Scientist: How does a binder cover exposed aromatic and aliphatic side chains on a sheet while satisfying the charged groups among them? That is the problem at this site on a CdiI immunity protein domain-containing protein from Gemmataceae.

The target sequence is MLGLGQAMRADICSSDDYDTRDRLAAAIRTLGGVHESEWESLGVGLHRFHFPEGELSVFVDAWLVDIAGPDQLVQQVLQLISGRDHG

The starting 92-residue minibinder is MSSEEFEELKKKVGRKMLYKADEEKDEEAIKIFLSIQASIAKEKNPEEFLNSEDYKKILEIIDKNKGEKYKEVKDLLDILKEDFEKFIEKNR

Predicted structure:
Amino acid sequence: MLGLGQAMRADICSSDDYDTRDRLAAAIRTLGGVHESEWESLGVGLHRFHFPEGELSVFVDAWLVDIAGPDQLVQQVLQLISGRDHG
Amino acid sequence: MSSEEFEELKKKVGRKMLYKADEEKDEEAIKIFLSIQASIAKEKNPEEFLNSEDYKKILEIIDKNKGEKYKEVKDLLDILKEDFEKFIEKNR
Repeated sequence: MLGLGQAMRADICSSDDYDTRDRLAAAIRTLGGVHESEWESLGVGLHRFHFPEGELSVFVDAWLVDIAGPDQLVQQVLQLISGRDHG
Repeated sequence: MSSEEFEELKKKVGRKMLYKADEEKDEEAIKIFLSIQASIAKEKNPEEFLNSEDYKKILEIIDKNKGEKYKEVKDLLDILKEDFEKFIEKNR
């Protein structure tokens, strides 16, 4: 229940949407995310990125890619993915 | 038995496993949560998952540690087992 350090969660795309997954990776890079850690098993993964604002987690399973982190950081990632595509 | 209903159950349980793994600071617990999620994702039949070698190995790891180190993993697995058994009974 207590979501300290996890103010917001957002669904990104289905796990087979590689174009959107690429945009997610690019957005994280653009915002200055530093890959901190990764755990992965047979297509299921948890990735953490360090930002000045806090930690961003990226969840990948067989169906869904979603993210969690400080609400402002998650909103910035969503803005970069949804309407400001670099093509 | 509705394969679509089972896929939705797997999605729900799998998300709980991933979120719980993110909350843990224990690398071993994280690996167990991710292994459970990966094993669930590949099964089309809840009976086959509950009888699977992967599931049994995970239970053995928890049992060897008396469940105390992996209490949250064990608690979530108990909920998962109950949900899967209810699904099996509903579709019998």

Colleague: Its first helix runs past target W63, F59 and R48, and its second covers target W39 and V44. All structures and binding effects here are computed, with no experimental measurement behind them.

Scientist: With the start as the incumbent, what do the binder mutations Y19->F, D22->Y, I30->F and A41->G do?

Colleague: Y19 hydrogen-bonds to target D66, D22 pairs with target R48, I30 rests on target W39 and L46, and A41 meets target W63. The predicted loss is large, with no reliable placement of the binder. Removing both a hydroxyl and a carboxylate may leave polar partners unsatisfied, though four mutations share the blame.

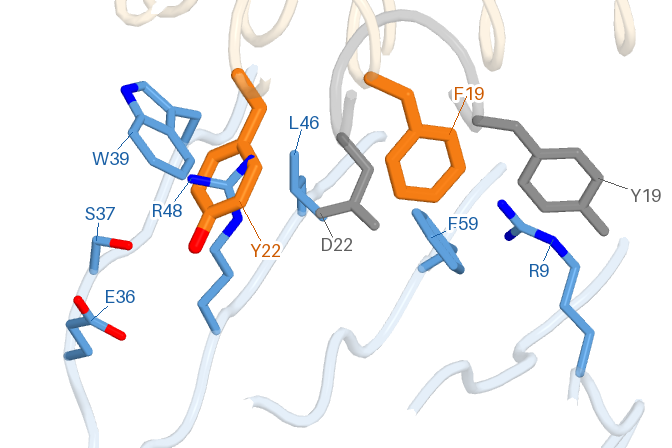
D22->Y and Y19->F overlaid on the earlier pose near target R9, R48 and F59, with old side chains gray, new ones orange and target residues blue. These views use one predicted model apiece and draw its polar contacts as dashes; the description keeps to bonds found in a majority of the models.

Scientist: What about E7->R with L18->A?

Colleague: E7 grazes target W63, and L18 lies against target F59. The modelled interaction gets much weaker, and the binding mode becomes uncertain. Alanine probably leaves the phenyl ring poorly covered, but the charge reversal could contribute.

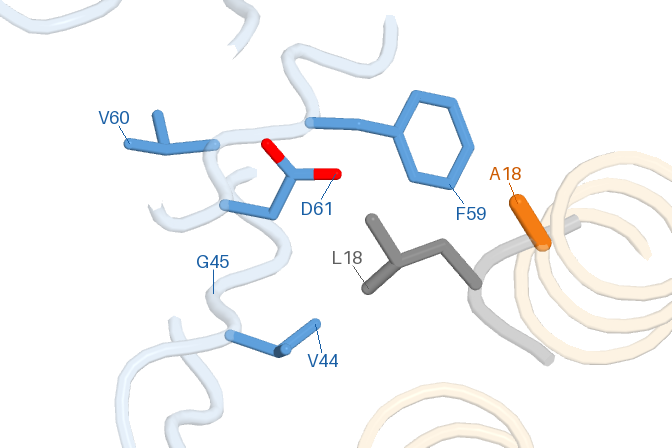
L18->A beside target V44, F59 and D61.

Scientist: And K31->Q with A41->Q?

Colleague: The old residues touch target W39 and W63, respectively. This is a predicted gain, and the variant becomes the incumbent. Both glutamines keep those contacts, and binder E27 gains a salt bridge to target R48, although hydrogen bonds from binder D22 and Q37 disappear. Glutamine may offer target W63 more surface than alanine, but neither mutation is tested alone.

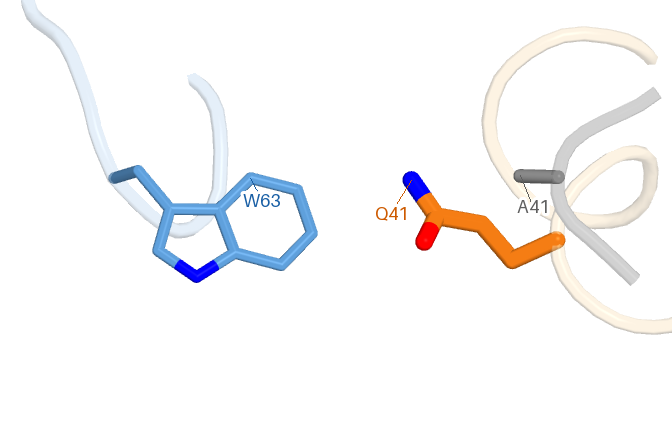
A41->Q at target W63, with the old binder overlaid on the new pose.

Scientist: How do S35->Y and Q41->F compare with that?

Colleague: S35 only brushes target S41, while Q41 rests on target W63. The modelled interaction weakens. The new rings reach no additional partners, and the binder loses salt bridges from K25 and E27, despite new backbone hydrogen bonds to target R48. The extra bulk may disturb the fit.

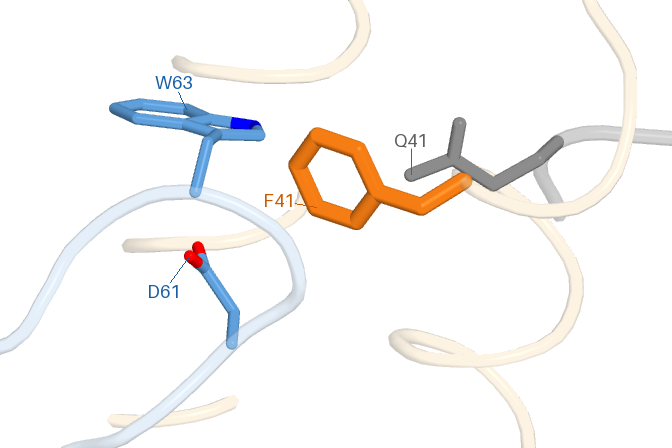
Q41->F near target D61 and W63.

Scientist: Suppose the variant carries L34->Y and Q37->Y.

Colleague: L34 sits over target W39, V44 and G45, and Q37 touches target V44. A large predicted loss follows. Y37 hydrogen-bonds to target D61, but Y34 misses target G45, and binder Y19 loses a hydrogen bond to target R9. Two rigid rings may fit this surface poorly.

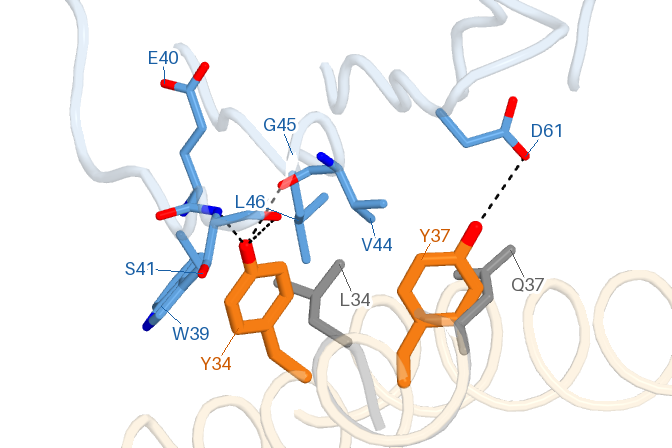
L34->Y and Q37->Y around target W39, V44, G45 and D61.

Scientist: What happens with Y19->V and L34->H?

Colleague: Y19 hydrogen-bonds to target R9 and D66 and covers target F59, while L34 fills the patch between target W39 and V44. The predicted interaction is far weaker, with no trustworthy pose. Valine lacks tyrosine's reach, and histidine brings polar atoms onto a greasy surface, so either could be responsible.

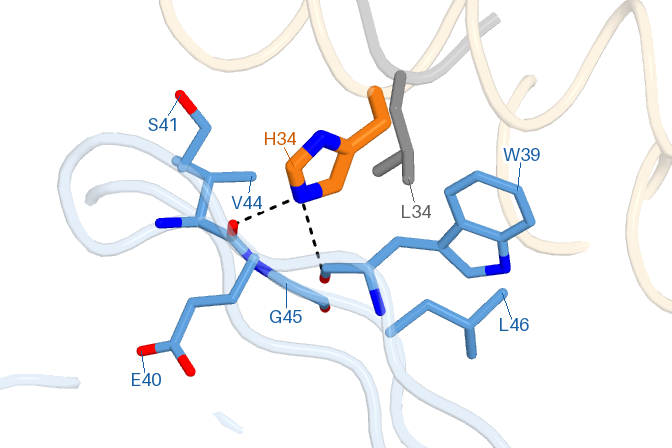
L34->H among target W39, V44 and G45.

Scientist: Take E27->S, L34->I, S35->E and D63->E together.

Colleague: E27 touches target W39 and pairs with target R48. L34 covers that same patch, S35 skims target S41, and binder D63 has no lasting contact. The modelled interaction gets stronger, so all four carry forward. S27 hydrogen-bonds to target W39, I34 extends its contacts to target E40 and S41, and E35 hydrogen-bonds to target S41. Binder R15 also pairs with target D66, while E63 stays out of contact. A closer fit along the target's W39 strand plausibly explains the result.

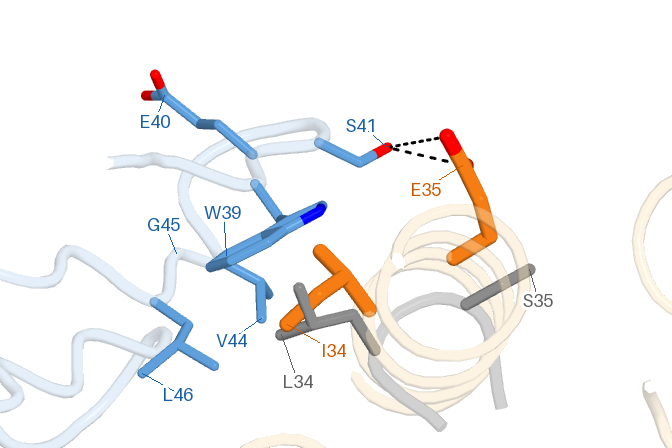
L34->I and S35->E alongside target W39, E40, S41 and V44.

Scientist: From that incumbent, what do K10->F and R15->H give?

Colleague: K10 lies against target W63. R15 forms salt bridges with target D61 and D66 and hydrogen-bonds to the backbone of target L64. The result is a predicted loss. F10 makes no lasting contact, and H15 has only a hydrogen bond to target D61. Shorter and mostly neutral, histidine probably cannot replace arginine between two carboxylates.

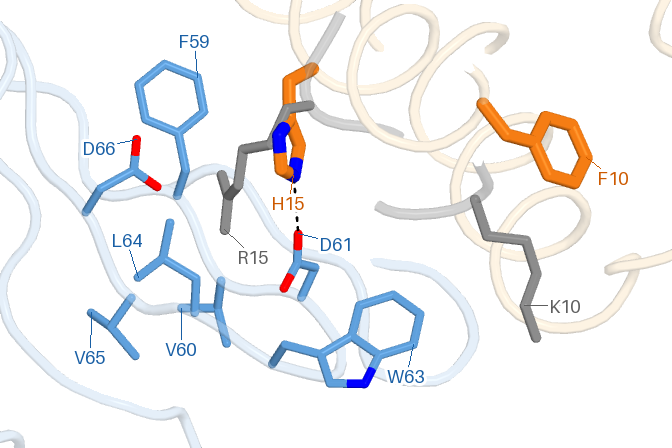
R15->H and K10->F near target D61, W63, L64 and D66.

Scientist: And restoring leucine with I34->L, alongside Q41->R?

Colleague: I34 touches target W39, E40, S41 and V44. Q41 meets target V44, A62 and W63, hydrogen-bonding to the A62 backbone. The modelled interaction gets weaker. Leucine trades target E40 and S41 for G45, and arginine retains only target W63. This suggests that shape matters even between isomers, though the lost hydrogen bond could equally explain it.

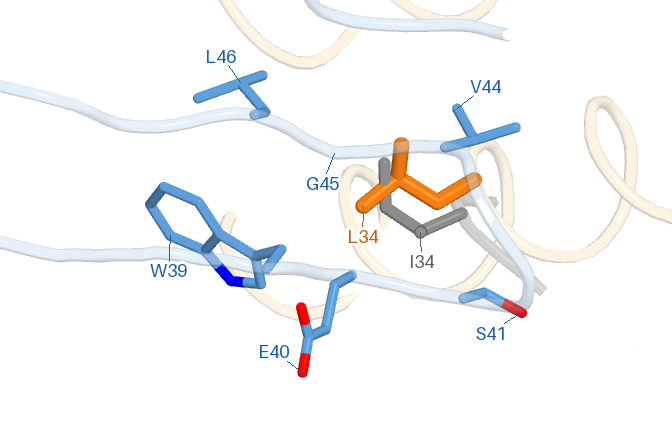
I34->L against target W39, E40, S41, V44 and G45.

Scientist: What comes of K10->Y with I30->M?

Colleague: K10 contacts target W63, and I30 contacts target W39. The pair brings a predicted loss. Methionine also reaches target L46, but Y10 loses the tryptophan and binder S27 loses its hydrogen bonds. Neither aromatic tried at position 10 holds target W63, so lysine's flexible chain may suit it better.

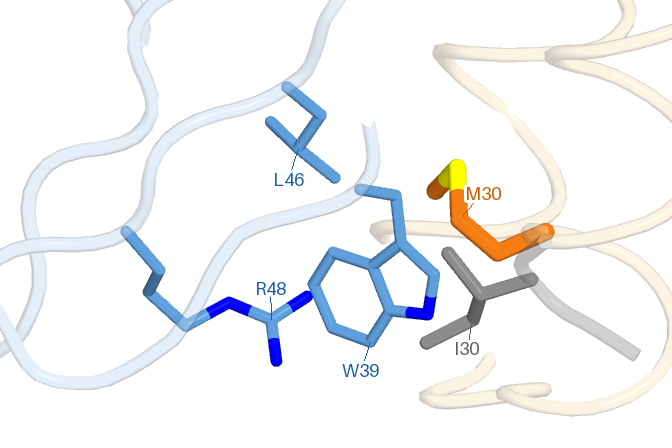
I30->M beside target W39, L46 and R48.

Scientist: How about E7->T and E43->S?

Colleague: E7 is at the fringe of target W63, and E43, in a binder loop, has no persistent partner. There is a predicted gain, making this the incumbent. T7 settles against the tryptophan, while S43 remains uninvolved. Threonine's methyl group may suit the ring better than a carboxylate. Removing two negative charges could also help near the target's acidic residues.

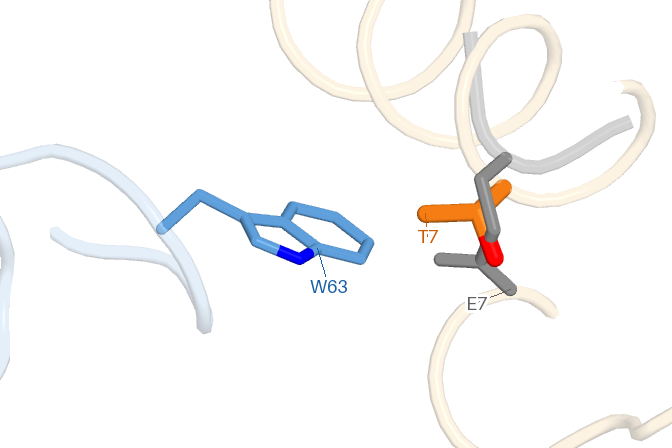
E7->T next to target W63.

Scientist: Consider T7->F, K11->P, D22->G and S27->V.

Colleague: T7 and K11 contact target W63, and S27 hydrogen-bonds to target W39. D22 bonds to target R48 and S57 while touching target L46 and F59. The modelled interaction weakens sharply, leaving no dependable pose. Proline and glycine likely destabilize the first helix, and two polar anchors go as well.

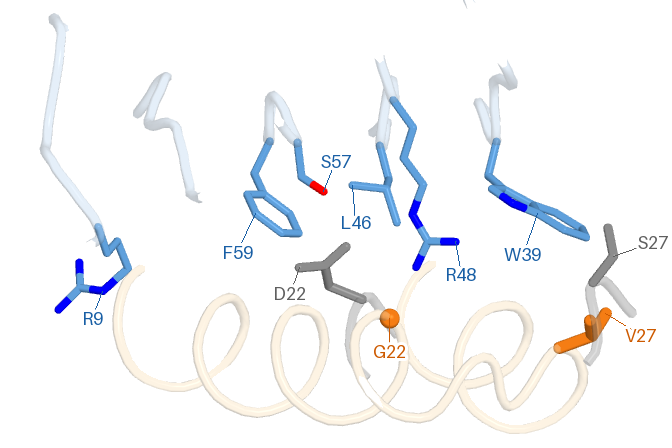
D22->G and S27->V near target W39, R48, S57 and F59.

Scientist: What of K11->R, R15->N, E24->D and A38->P?

Colleague: K11 rests on target W63. In this incumbent, R15 only grazes target L64, as E24 does target R48. A38 nestles against target S41, L42 and V44. The predicted loss is large, and the pose is unresolved. Proline within the second helix is a likely cause, since it cannot donate a backbone hydrogen bond.

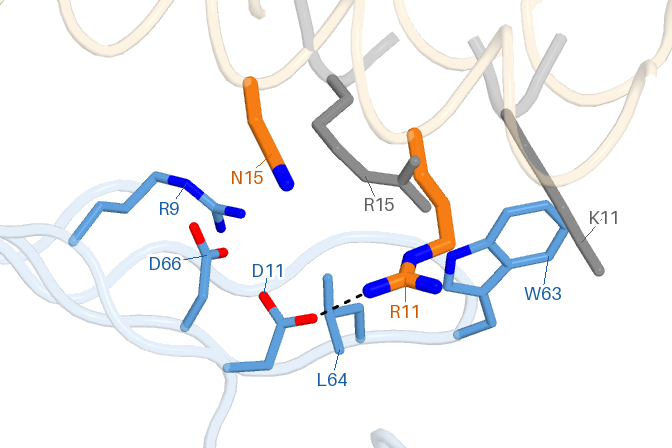
R15->N and K11->R around target W63, L64 and D66.

Scientist: And A21->P, I30->L, Q41->K and K42->R?

Colleague: A21 lightly contacts target L46 and R48, I30 touches target W39, Q41 holds target A62 and W63, and K42 skims target L42. The modelled interaction is much weaker, with no convincing arrangement of the complex. Another helical proline may be responsible, which makes the milder substitutions hard to judge.

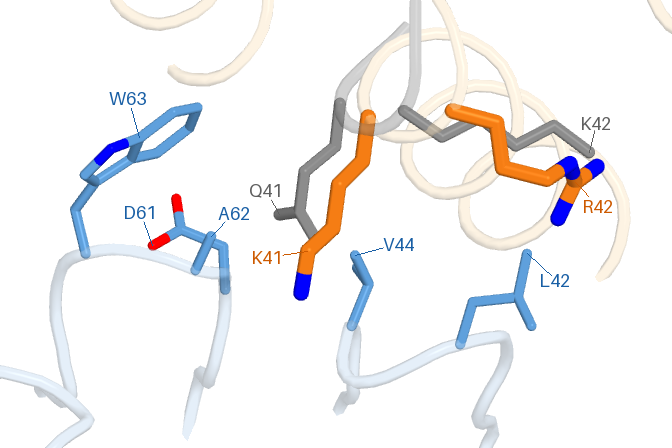
Q41->K and K42->R overlaid on the earlier pose near target L42, A62 and W63.

Scientist: What does Y19->R do with D22->Y?

Colleague: Both old residues border target F59, with Y19 bonding to target D66 and D22 to target R48 and S57. Predictions show a large loss. The binder shifts, R19 pairs with target D66, and Y22 lies over target G45, L46 and F59. The bonds from position 22 vanish, as does the hold of binder S27 and I30 on target W39. A new salt bridge apparently cannot compensate.

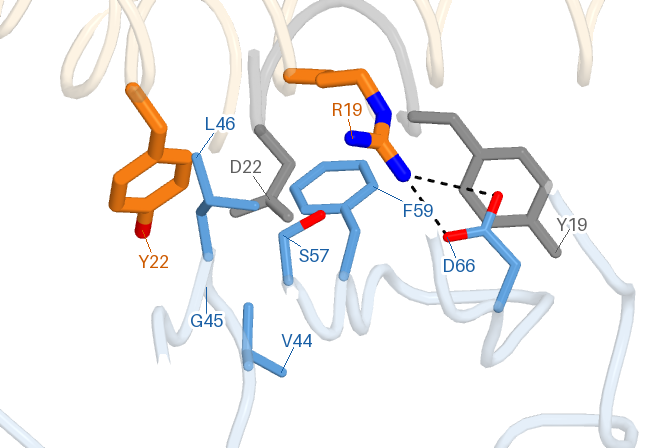
D22->Y and Y19->R near target L46, S57, F59 and D66, with the old binder overlaid on the new pose.

Scientist: How do K12->E and Q37->G fare?

Colleague: K12 has no regular partner, while Q37 touches target V44 and hydrogen-bonds to target D61. The modelled interaction is essentially unchanged, and the incumbent stays. Neither new residue holds a contact, but binder L18 now reaches target V44 and binder Q41 bonds to target D61. These replacements may offset the missing side chain.

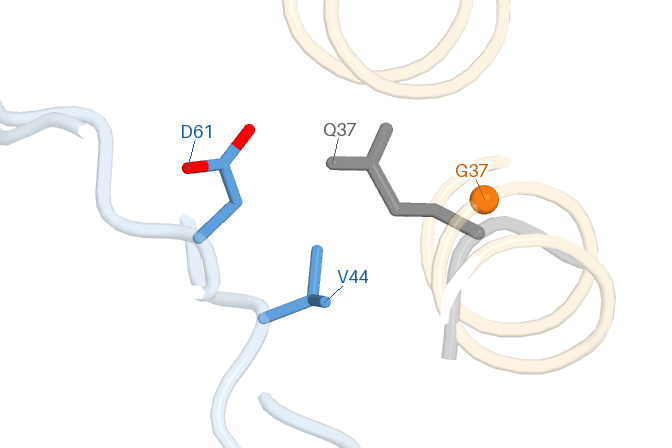
Q37->G beside target V44 and D61.

Scientist: What follows from D22->Q, E24->W, S27->V and Q41->Y?

Colleague: D22 pairs with target R48, which E24 only brushes. S27 hydrogen-bonds to target W39, and Q41 to the backbone of target A62. The outcome is a large predicted loss. Q22 keeps its hydrogen bonds but loses the salt bridge, and W24 adds a backbone hydrogen bond to target R48. V27 and Y41 touch their partners without hydrogen-bonding, and binder Q31, E35 and Q37 lose their bonds too. The combined polar losses probably outweigh the addition.

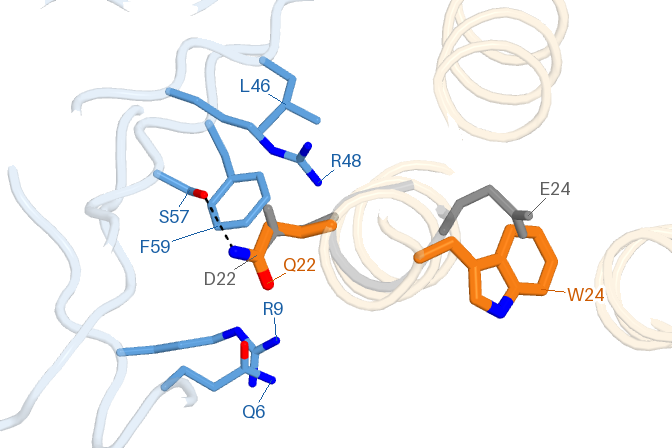
D22->Q and E24->W near target L46, R48, S57 and F59.

Scientist: Which design comes out best overall?

Colleague: The incumbent carrying E7->T, E27->S, K31->Q, L34->I, S35->E, A41->Q, E43->S and D63->E. It shows a large predicted gain over the start, with a confidently modelled interface.

Its sequence is MSSEEFTELKKKVGRKMLYKADEEKDSEAIQIFIEIQASIQKSKNPEEFLNSEDYKKILEIIEKNKGEKYKEVKDLLDILKEDFEKFIEKNR

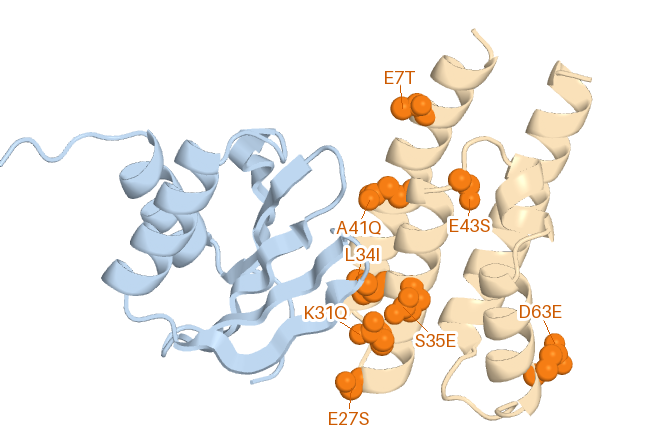
The final complex, with the target pale blue, the binder pale orange and side chains that differ from the start as orange spheres.

Scientist: So what does this target want from a binder?

Colleague: The predictions favor compact hydrophobic contacts bordered by well-placed polar groups. On the first helix, T7, K10 and K11 surround target W63, and L18 covers target F59. Y19 supplies both a ring and a hydroxyl for target D66, while D22 offers a short acidic side chain to target R48 and S57.

On the second helix, they favor aliphatic I30 and I34 over target W39, with I34 and a small A38 against target V44. Hydrogen-bonding residues line the edge: S27 for target W39, Q31 for the target E40 backbone, E35 for target S41 and Q41 for the target A62 backbone. Q37 appears more dispensable.

Since the mutations come in groups, these preferences are inferences. The predictions argue against helical prolines, added aromatic bulk at positions 10, 34 and 41, and giving up either Y19 or the negative charge at 22.